Editing a minibinder against bacterial phosphoglycerate mutase

The target, phosphoglycerate mutase: MHLYCLRHGETTYNVAGLCNDDPGDPAFLTERGVQQAEAAAERLRAVTLERIFVSALPRTQQTAAIVNRYHDLPITVHAGLNDIRSGFNNRPVSDYFAATAHDPLHARVNGGESLLDHKRRVIHFLDWLRAQSLRHVLVIAHEETLRVFAAHARGLADPDHRRLSFANGEILEFDL

The starting 77-residue minibinder: MKRSALGSPEYVKALYKQIKQLKKNGQTDLAKNFKKMFKAALKQFKKYLKAYKDDDDDGDGDEKDLKELEDNLKDIE

The two are predicted to dock like this:
């Protein structure tokens, strides 16, 4: 299976530096976020895709709607792709980092996920996806989700995957 | 001024196509999300038209697009 992984376009919460991990309290793409999704759509235009998977977060679905104008494929929601649940929805990302700094891999705050909880959920999604007998797939997700994909594909240890960075609208490719 | 990408007719039409496909597939919750996006995008397109109403050079295409998109809204309501 050849997998394309796209980070959703910029949202208002990205600009404001706020956590947004509750599907019931959505953030939507900015003007720049739409332009980033359009650029990704042009890069994927000539690619033959079979399926598009998104998270339950509307920003991934909005990005998918833009990309899918050239593919006209079913869009499937899979909760395994959801952003990490920080416990700090609608609060500064800096508050989340400060609250988890004592144990970045294992800390669970305000009913949120640890980094390792999130990794396990994403790896379970990858195992499920590998079993689907698909050849060319697009996944539209979040920076932390892409960190897990890239680290898994590259064989990186958990402390090292946190150093990876992916721009809004960036596309990764790898084989499963 | 240039038209907002968040309210371009192409983007609003793409949202409509997705809503139709999602309803056909029984994906009601996802269709509700796309419907919210469609309404917001249509509102942005209308703001653009109001801001440039006194310039007649592109009015026919934009009015045709507005009519189509309002019909699409009725279809998904």
């Amino acid at each position: 299976m050849h997998l394309y992984c796209l980070r959703h376009g910029e949202t208002t919460y990205n600009v404001a530096g706020l956590c947004n991990d509750d599907p019931g309290d959505p953030a939507f793409l900015t003007e720049r976020g739409v332009q980033q999704a359009e650029a990704a759509a042009e890069r994927l235009r000539a690619v033959t895709l079979e399926r598009i998977f998104v998270s339950a977060l509307p920003r991934t679905q909005q990005t998918a709607a833009i990309v899918n104008r050239y593919h006209d494929l079913p869009i499937t929601v899979h909760a395994g792709l959801n952003d990490i649940r920080s416990g700090f929805n609608n609060r500064p990302v800096s508050d989340y980092f400060a609250a988890t700094a004592h144990d970045p891999l294992h800390a669970r705050v305000n009913g949120g996920e640890s980094l390792l909880d999130h990794k396990r959920r994403v790896i379970h999604f990858l195992d499920w996806l590998r079993a689907q007998s698909l050849r060319h797939v697009l996944v539209i997700a979040h920076e932390e989700t892409l960190r897990v994909f890239a680290a898994h594909a590259r064989g990186l240890a958990d402390p090292d995957h946190r150093r990876l960075s992916f721009a809004n609208g960036e596309i990764l490719e790898f084989d499963l | 001024m240039k038209r907002s990408a968040l309210g371009s007719p192409e983007y609003v039409k793409a949202l409509y196509k997705q809503i139709k496909q999602l309803k056909k597939n029984g994906q009601t919750d996802l269709a509700k999300n796309f419907k919210k996006m469609f309404k917001a995008a249509l509102k942005q397109f209308k703001k653009y038209l109001k801001a440039y109403k006194d310039d007649d050079d592109d009015g026919d295409g934009d009015e045709k697009d507005l009519k189509e998109l309002e019909d699409n809204l009725k279809d998904i309501e």

The site ran from the target's Phe28 along a helix bearing Glu31 and Val34, across another bearing Pro58, Gln61, Gln62 and Ala65, to the strand residues Ile75 and Val77. The binder met it with an N-terminal loop and two helices. All structures and binding effects described here were computed, not measured. Edits always refer to binder residues.

Round 1 tried Ala5Leu + Met37Lys. Loop residue Ala5 lay against the target's Val34 and hydrogen-bonded through its backbone to Glu31, while Met37, in helix 2, touched the target's Phe28, Pro58, Gln61 and Gln62. The variant ranked far lower and could not be placed reliably. Burying a charge beside Phe28 may have been costly.

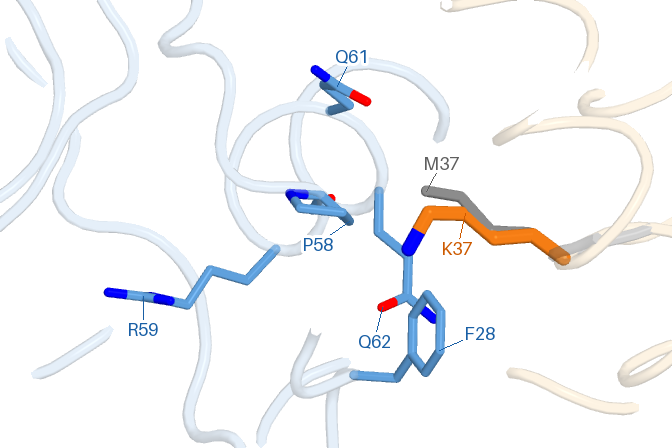
Met37Lys near the target's Phe28, Pro58 and Gln62, with the old side chain gray, the new one orange and target residues blue. Dashes in these pictures mark polar contacts in a single prediction; the description keeps to bonds found in a majority of the models.

Round 2 made Leu22Phe + Phe34Met. Leu22, in helix 1, grazed the target's Ile75, and Phe34, in helix 2, rested on Gln61, Ala65 and Ile75. Predicted affinity rose, making this the running best. Phe22 now packed against Ile75, while Met34 kept Gln61 and Ala65. The new ring may have covered the strand better as flexible methionine made room.

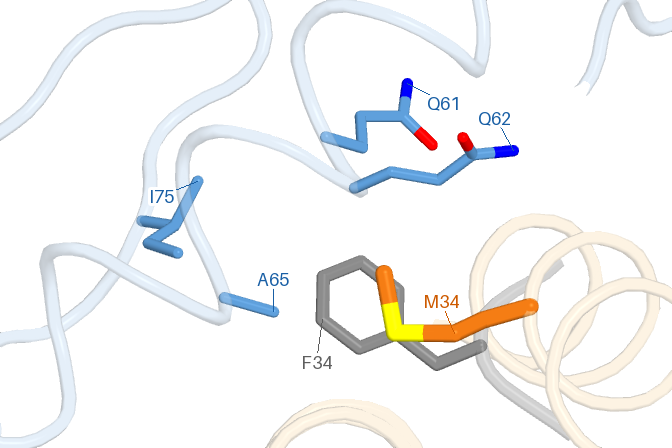
Phe34Met among the target's Gln61, Gln62, Ala65 and Ile75.

Round 3 introduced Ser8Gln + Leu30Lys. Loop residue Ser8 brushed the target's Glu38, and Leu30, in helix 2, sat on Val77. The design ranked far lower, with no dependable binding mode. Lysine was plausibly a poor partner for the nonpolar valine.

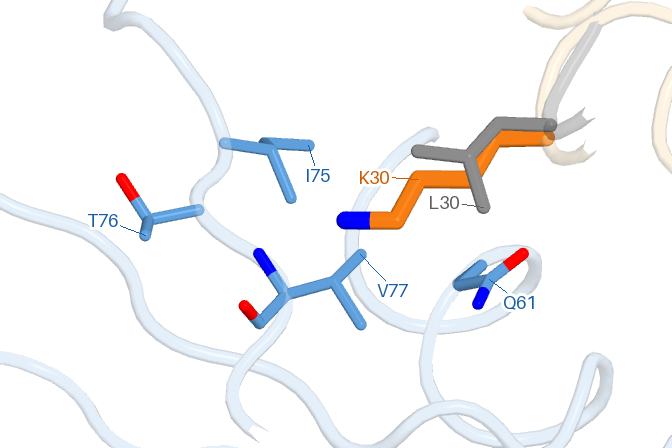
Leu30Lys beside the target's Gln61, Ile75 and Val77.

Round 4 paired Ala5Asp + Ala14Lys. Ala5 contacted the target's Val34 and Gln35, and Ala14, in helix 1, met Arg69. The pair was predicted to destabilize the complex severely, and its placement was uncertain. Either edit could have brought like charges together: aspartate near the target's Glu31 and Glu38, or lysine near Arg69.

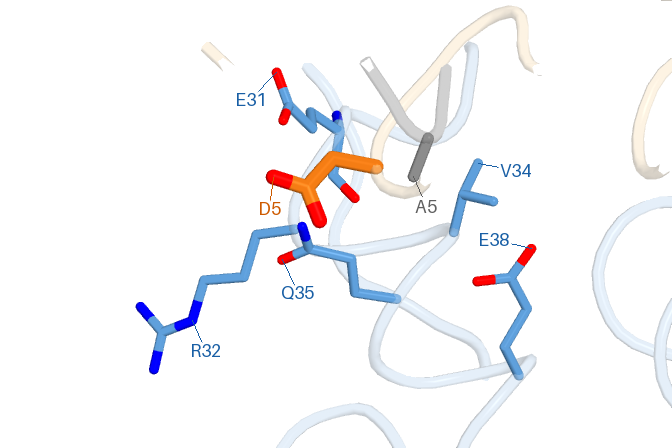
Ala5Asp near the target's Glu31, Val34, Gln35 and Glu38.

Round 5 tested Gln18Leu + Lys36Met. Gln18, in helix 1, touched the target's Ala65 and Ile75 and hydrogen-bonded to Asn68; Lys36, in helix 2, had no lasting partner. These edits were predicted to boost binding greatly and joined the running best. Leu18 spanned the target's Gln61, Ala65 and Ile75, Met36 reached Phe28, and the binder's Gln21 moved its hydrogen bond from the target's Leu73 backbone to that of Ile75. Added nonpolar burial probably outweighed the lost bond to Asn68.

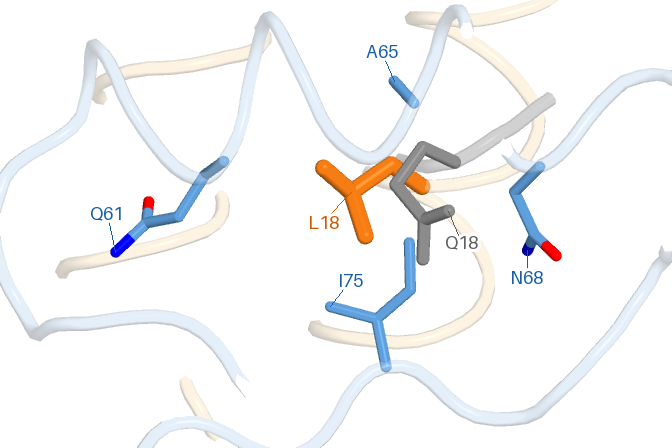
Gln18Leu among the target's Gln61, Ala65, Asn68 and Ile75.

Round 6 brought Ser4Thr + Gln21Asp. Loop residue Ser4 hydrogen-bonded to the target's Glu31, while Gln21, in helix 1, lay over Pro74 and Ile75 and bonded to the latter's backbone. Predicted affinity fell. Thr4 touched Glu31 without bonding, and Asp21, shorter and lacking a side-chain donor, let go of the strand. Either loss could explain the decline.

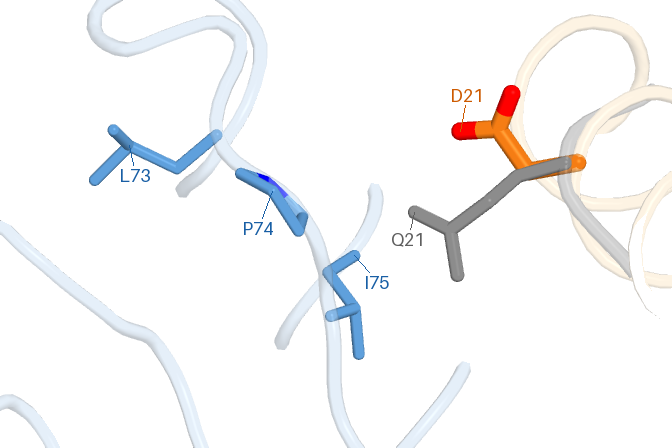
Gln21Asp beside the target's Leu73, Pro74 and Ile75.

Round 7 made Gln27Glu + Asp29Glu, in the connecting loop and helix 2, where neither residue held a steady contact. The ranking was essentially unchanged, so the running best stayed. Glu27 only skimmed the target's Val77 and Glu29 remained free, as expected of peripheral positions.

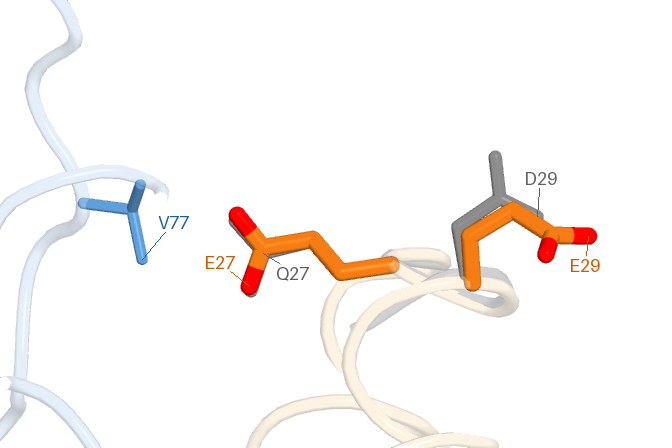
Gln27Glu + Asp29Glu with the target's Val77.

Round 8 tried Ala5Tyr + Met34Asn. Ala5 engaged the target's Glu31 and Val34, and Met34 now nestled against Pro58, Gln61 and Gln62. The variant ranked lower. Tyr5 contacted the target's Val34 and Gln35 but lost the backbone bond to Glu31, while Asn34 retained only a hydrogen bond to Gln61, probably too little to replace methionine's packing.

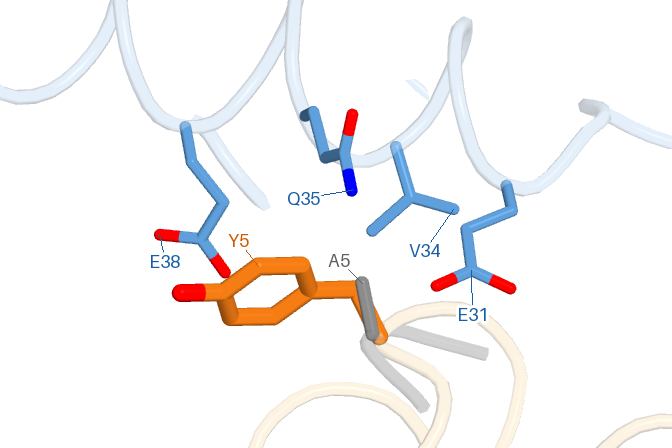
Ala5Tyr near the target's Glu31, Val34 and Gln35.

Round 9 combined Ala5Gln + Leu30Asn, altering the residues on the target's Glu31 and Val34 and on its Val77, respectively. This was predicted to diminish binding. Gln5 preserved alanine's contacts, whereas Asn30 merely brushed the target's Ala56, Gln61 and Val77, making lost nonpolar cover the likelier cause.

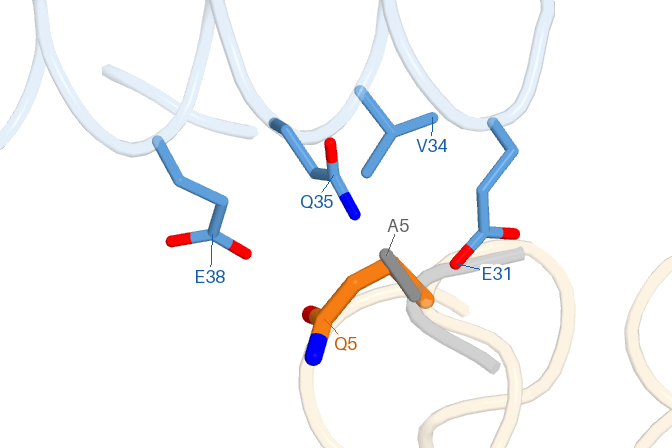
Ala5Gln near the target's Glu31, Val34 and Gln35.

Round 10 tested Leu6Met + Met34Phe. Loop residue Leu6 covered the target's Thr30, Glu31 and Val34, with a backbone bond to Glu31; Met34 lay on Pro58, Gln61 and Gln62. Predicted affinity fell sharply. Met6 lost Thr30, Phe34 exchanged Gln61 for Phe28, and the binder's Leu18 came off Ile75. The rigid ring may have disturbed neighboring packing, though the loop edit could also have contributed.

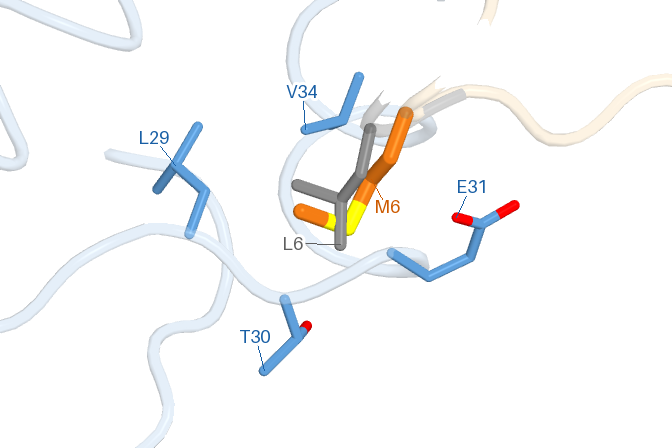
Leu6Met beside the target's Thr30, Glu31 and Val34.

Round 11 introduced Ser8Arg + Phe22Leu. Ser8 was just within reach of the target's Glu38, and Phe22 now leaned on Gln61 and Val77. The design ranked much lower. Arg8 formed a salt bridge with Glu38, but Leu22 scarcely reached the ring's former partners, and the binder's Leu6 left Thr30. An exposed ion pair apparently could not offset the lost packing.

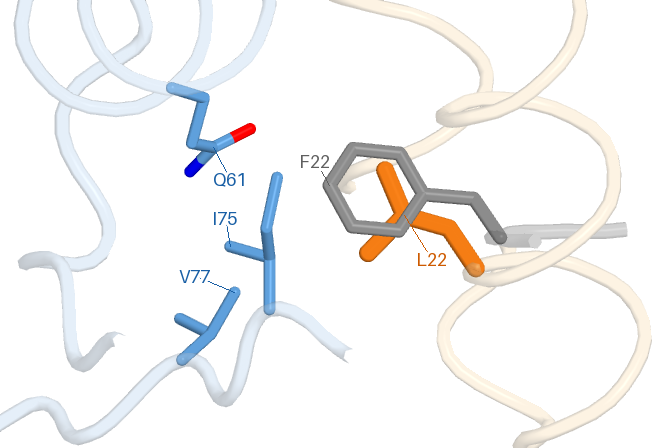
Phe22Leu near the target's Gln61, Ile75 and Val77.

Round 12 made Glu10Arg + Leu15Gly in helix 1. Glu10 grazed the target's Arg69, and Leu15 had no regular contact. The edits were predicted to destabilize the complex greatly. The binder shifted: Arg10 formed salt bridges with the target's Glu31 and Glu38, while Ser4 and Ala5 lost their bonds to Glu31. Arginine may have displaced the loop, or glycine, which hardly touched the target's Ala65, may have loosened the helix.

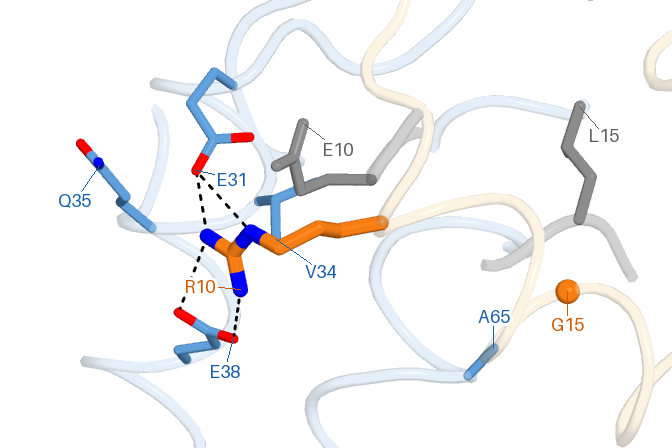
Glu10Arg + Leu15Gly with the target's Glu31, Val34, Glu38 and Ala65.

Round 13 tried Ala5Leu + Glu10Ile, replacing the alanine on the target's Glu31 and Val34 and the glutamate skirting Arg69. Predicted affinity held about level, and neither edit was kept. Leu5 retained the backbone bond and added the target's Gln35, and Ile10 packed on Arg69, but the binder's Leu6 and Ala14 lost Val34 and Arg69, respectively. Leucine's tolerance here suggested that Met37Lys had been the problem in round 1.

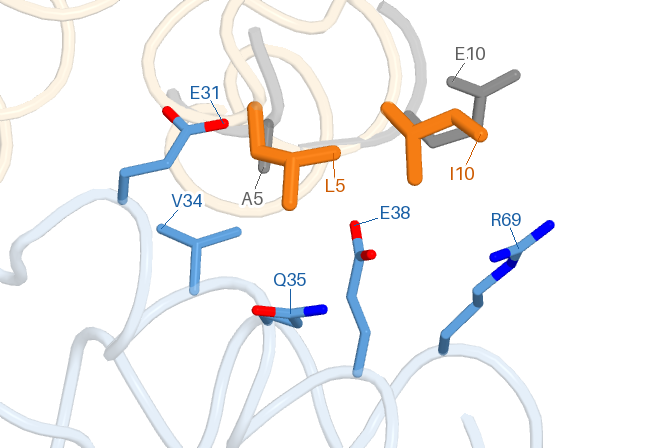
Ala5Leu + Glu10Ile with the target's Glu31, Val34, Gln35 and Arg69.

Round 14 paired Leu30Met + Met36Ala, at residues resting on the target's Val77 and Phe28, respectively. The variant ranked about the same and was not adopted. Met30 still covered Val77, while Ala36 lost Phe28 at little apparent cost, hinting that Gln18Leu had mattered more in round 5.

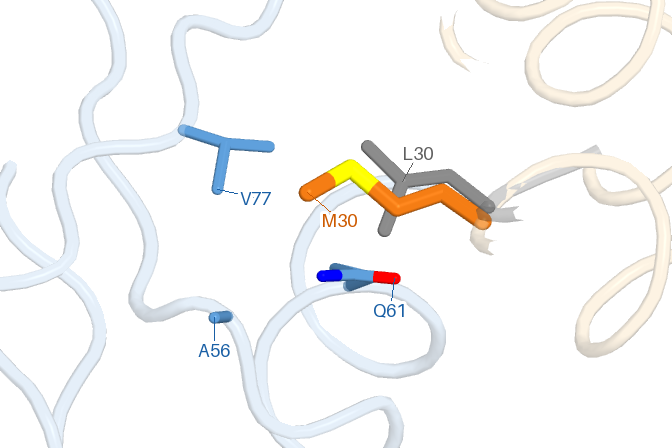
Leu30Met near the target's Ala56, Gln61 and Val77.

Round 15 tested Gln21Val + Asn33Phe. Gln21 held the target's Pro74 and Ile75, and Asn33, in helix 2, touched Pro58. The design ranked far lower and yielded no trustworthy arrangement. Valine could not supply glutamine's hydrogen bond, and phenylalanine may have crowded the target around Pro58.

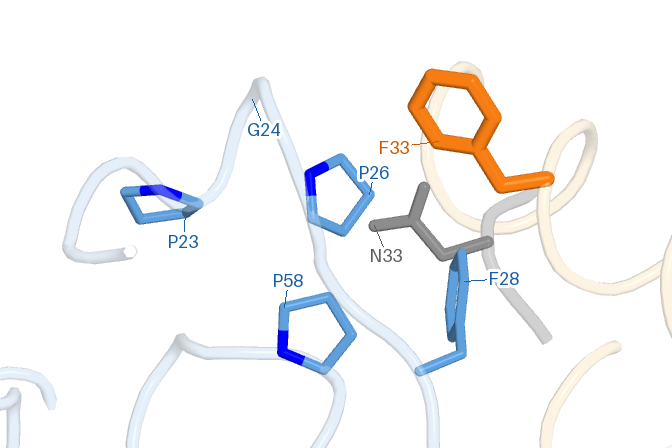
Asn33Phe near the target's Pro23, Pro26, Phe28 and Pro58.

Round 16 made Met37Ser + Lys47Ser in helix 2. Met37 contacted the target's Phe28 and Gln62, while Lys47 had no steady partner. Predicted binding was much the same, leaving the running best in place. Ser37 kept both contacts and hydrogen-bonded to Gln62, as the binder's Tyr11 lost its own bond there; Ser47 stayed free. A small neutral residue thus seemed acceptable at 37.

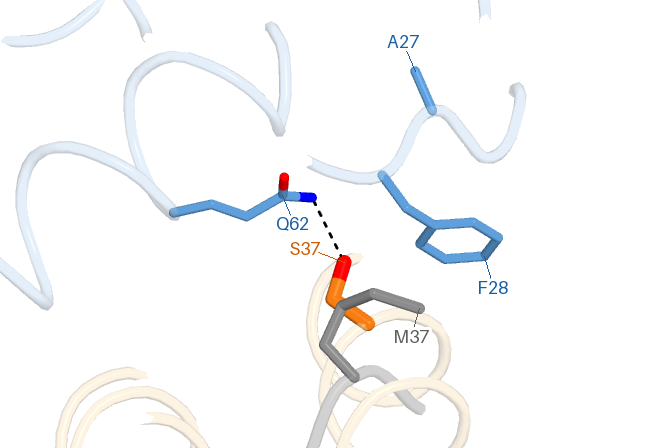
Met37Ser beside the target's Ala27, Phe28 and Gln62.

Round 17 introduced Leu15Trp + Met34His. Leu15 lacked a consistent contact, and Met34 sat against the target's Pro58, Gln61 and Gln62. Predicted affinity fell steeply. Trp15 reached Gln62, and His34 hydrogen-bonded to Gln61 while still touching Pro58 and Gln62, but the binder's Leu18 and Met37 lost Ile75 and Gln62, respectively. Either ring could have crowded the interface.

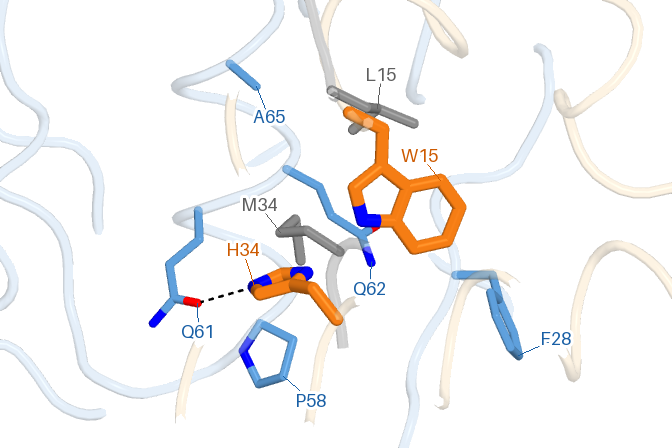
Leu15Trp + Met34His among the target's Phe28, Pro58, Gln61, Gln62 and Ala65.

The overall best came from round 5. It carried Gln18Leu + Leu22Phe + Phe34Met + Lys36Met, had a confidently modelled interface and ranked far higher than the start.

Its sequence: MKRSALGSPEYVKALYKLIKQFKKNGQTDLAKNMKMMFKAALKQFKKYLKAYKDDDDDGDGDEKDLKELEDNLKDIE

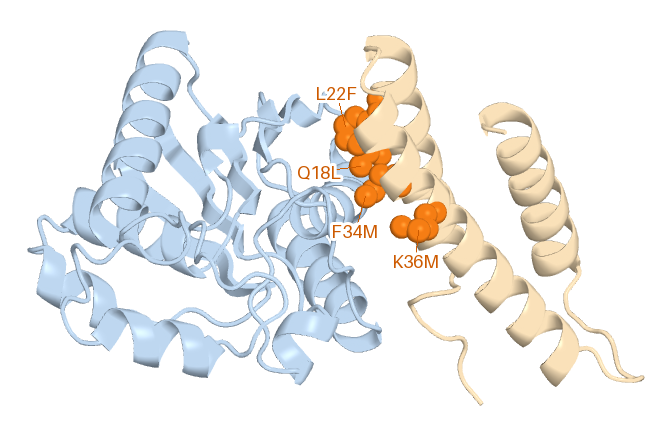
The final complex, with the target pale blue, the binder pale orange and side chains that differ from the start as orange spheres.

The predictions favored nonpolar cover from the target's Pro58 to Val77: the binder's Leu18 over Ala65 and Ile75, Phe22 over Gln61 and Val77, leucine or methionine at 30, and flexible Met34 against Pro58, Gln61 and Gln62. They also favored keeping the binder's Gln21 bonded to the target's Ile75 backbone, and Ser4, Ala5 and Leu6 around Glu31 and Val34. The binder's Tyr11, never edited, reached the target's Val34, Gln62 and Ile66, and binder positions 36 and 37 tolerated smaller neutral residues.

Because edits came in pairs, the warnings remain inferences. Variants ranked lower with lysine at binder positions 14, 30 or 37, a polar residue at 30, a ring or asparagine at 34, glycine or tryptophan at 15, or no hydrogen-bond donor at 21. New salt bridges to the target's glutamates did not rescue predicted binding when existing contacts were lost.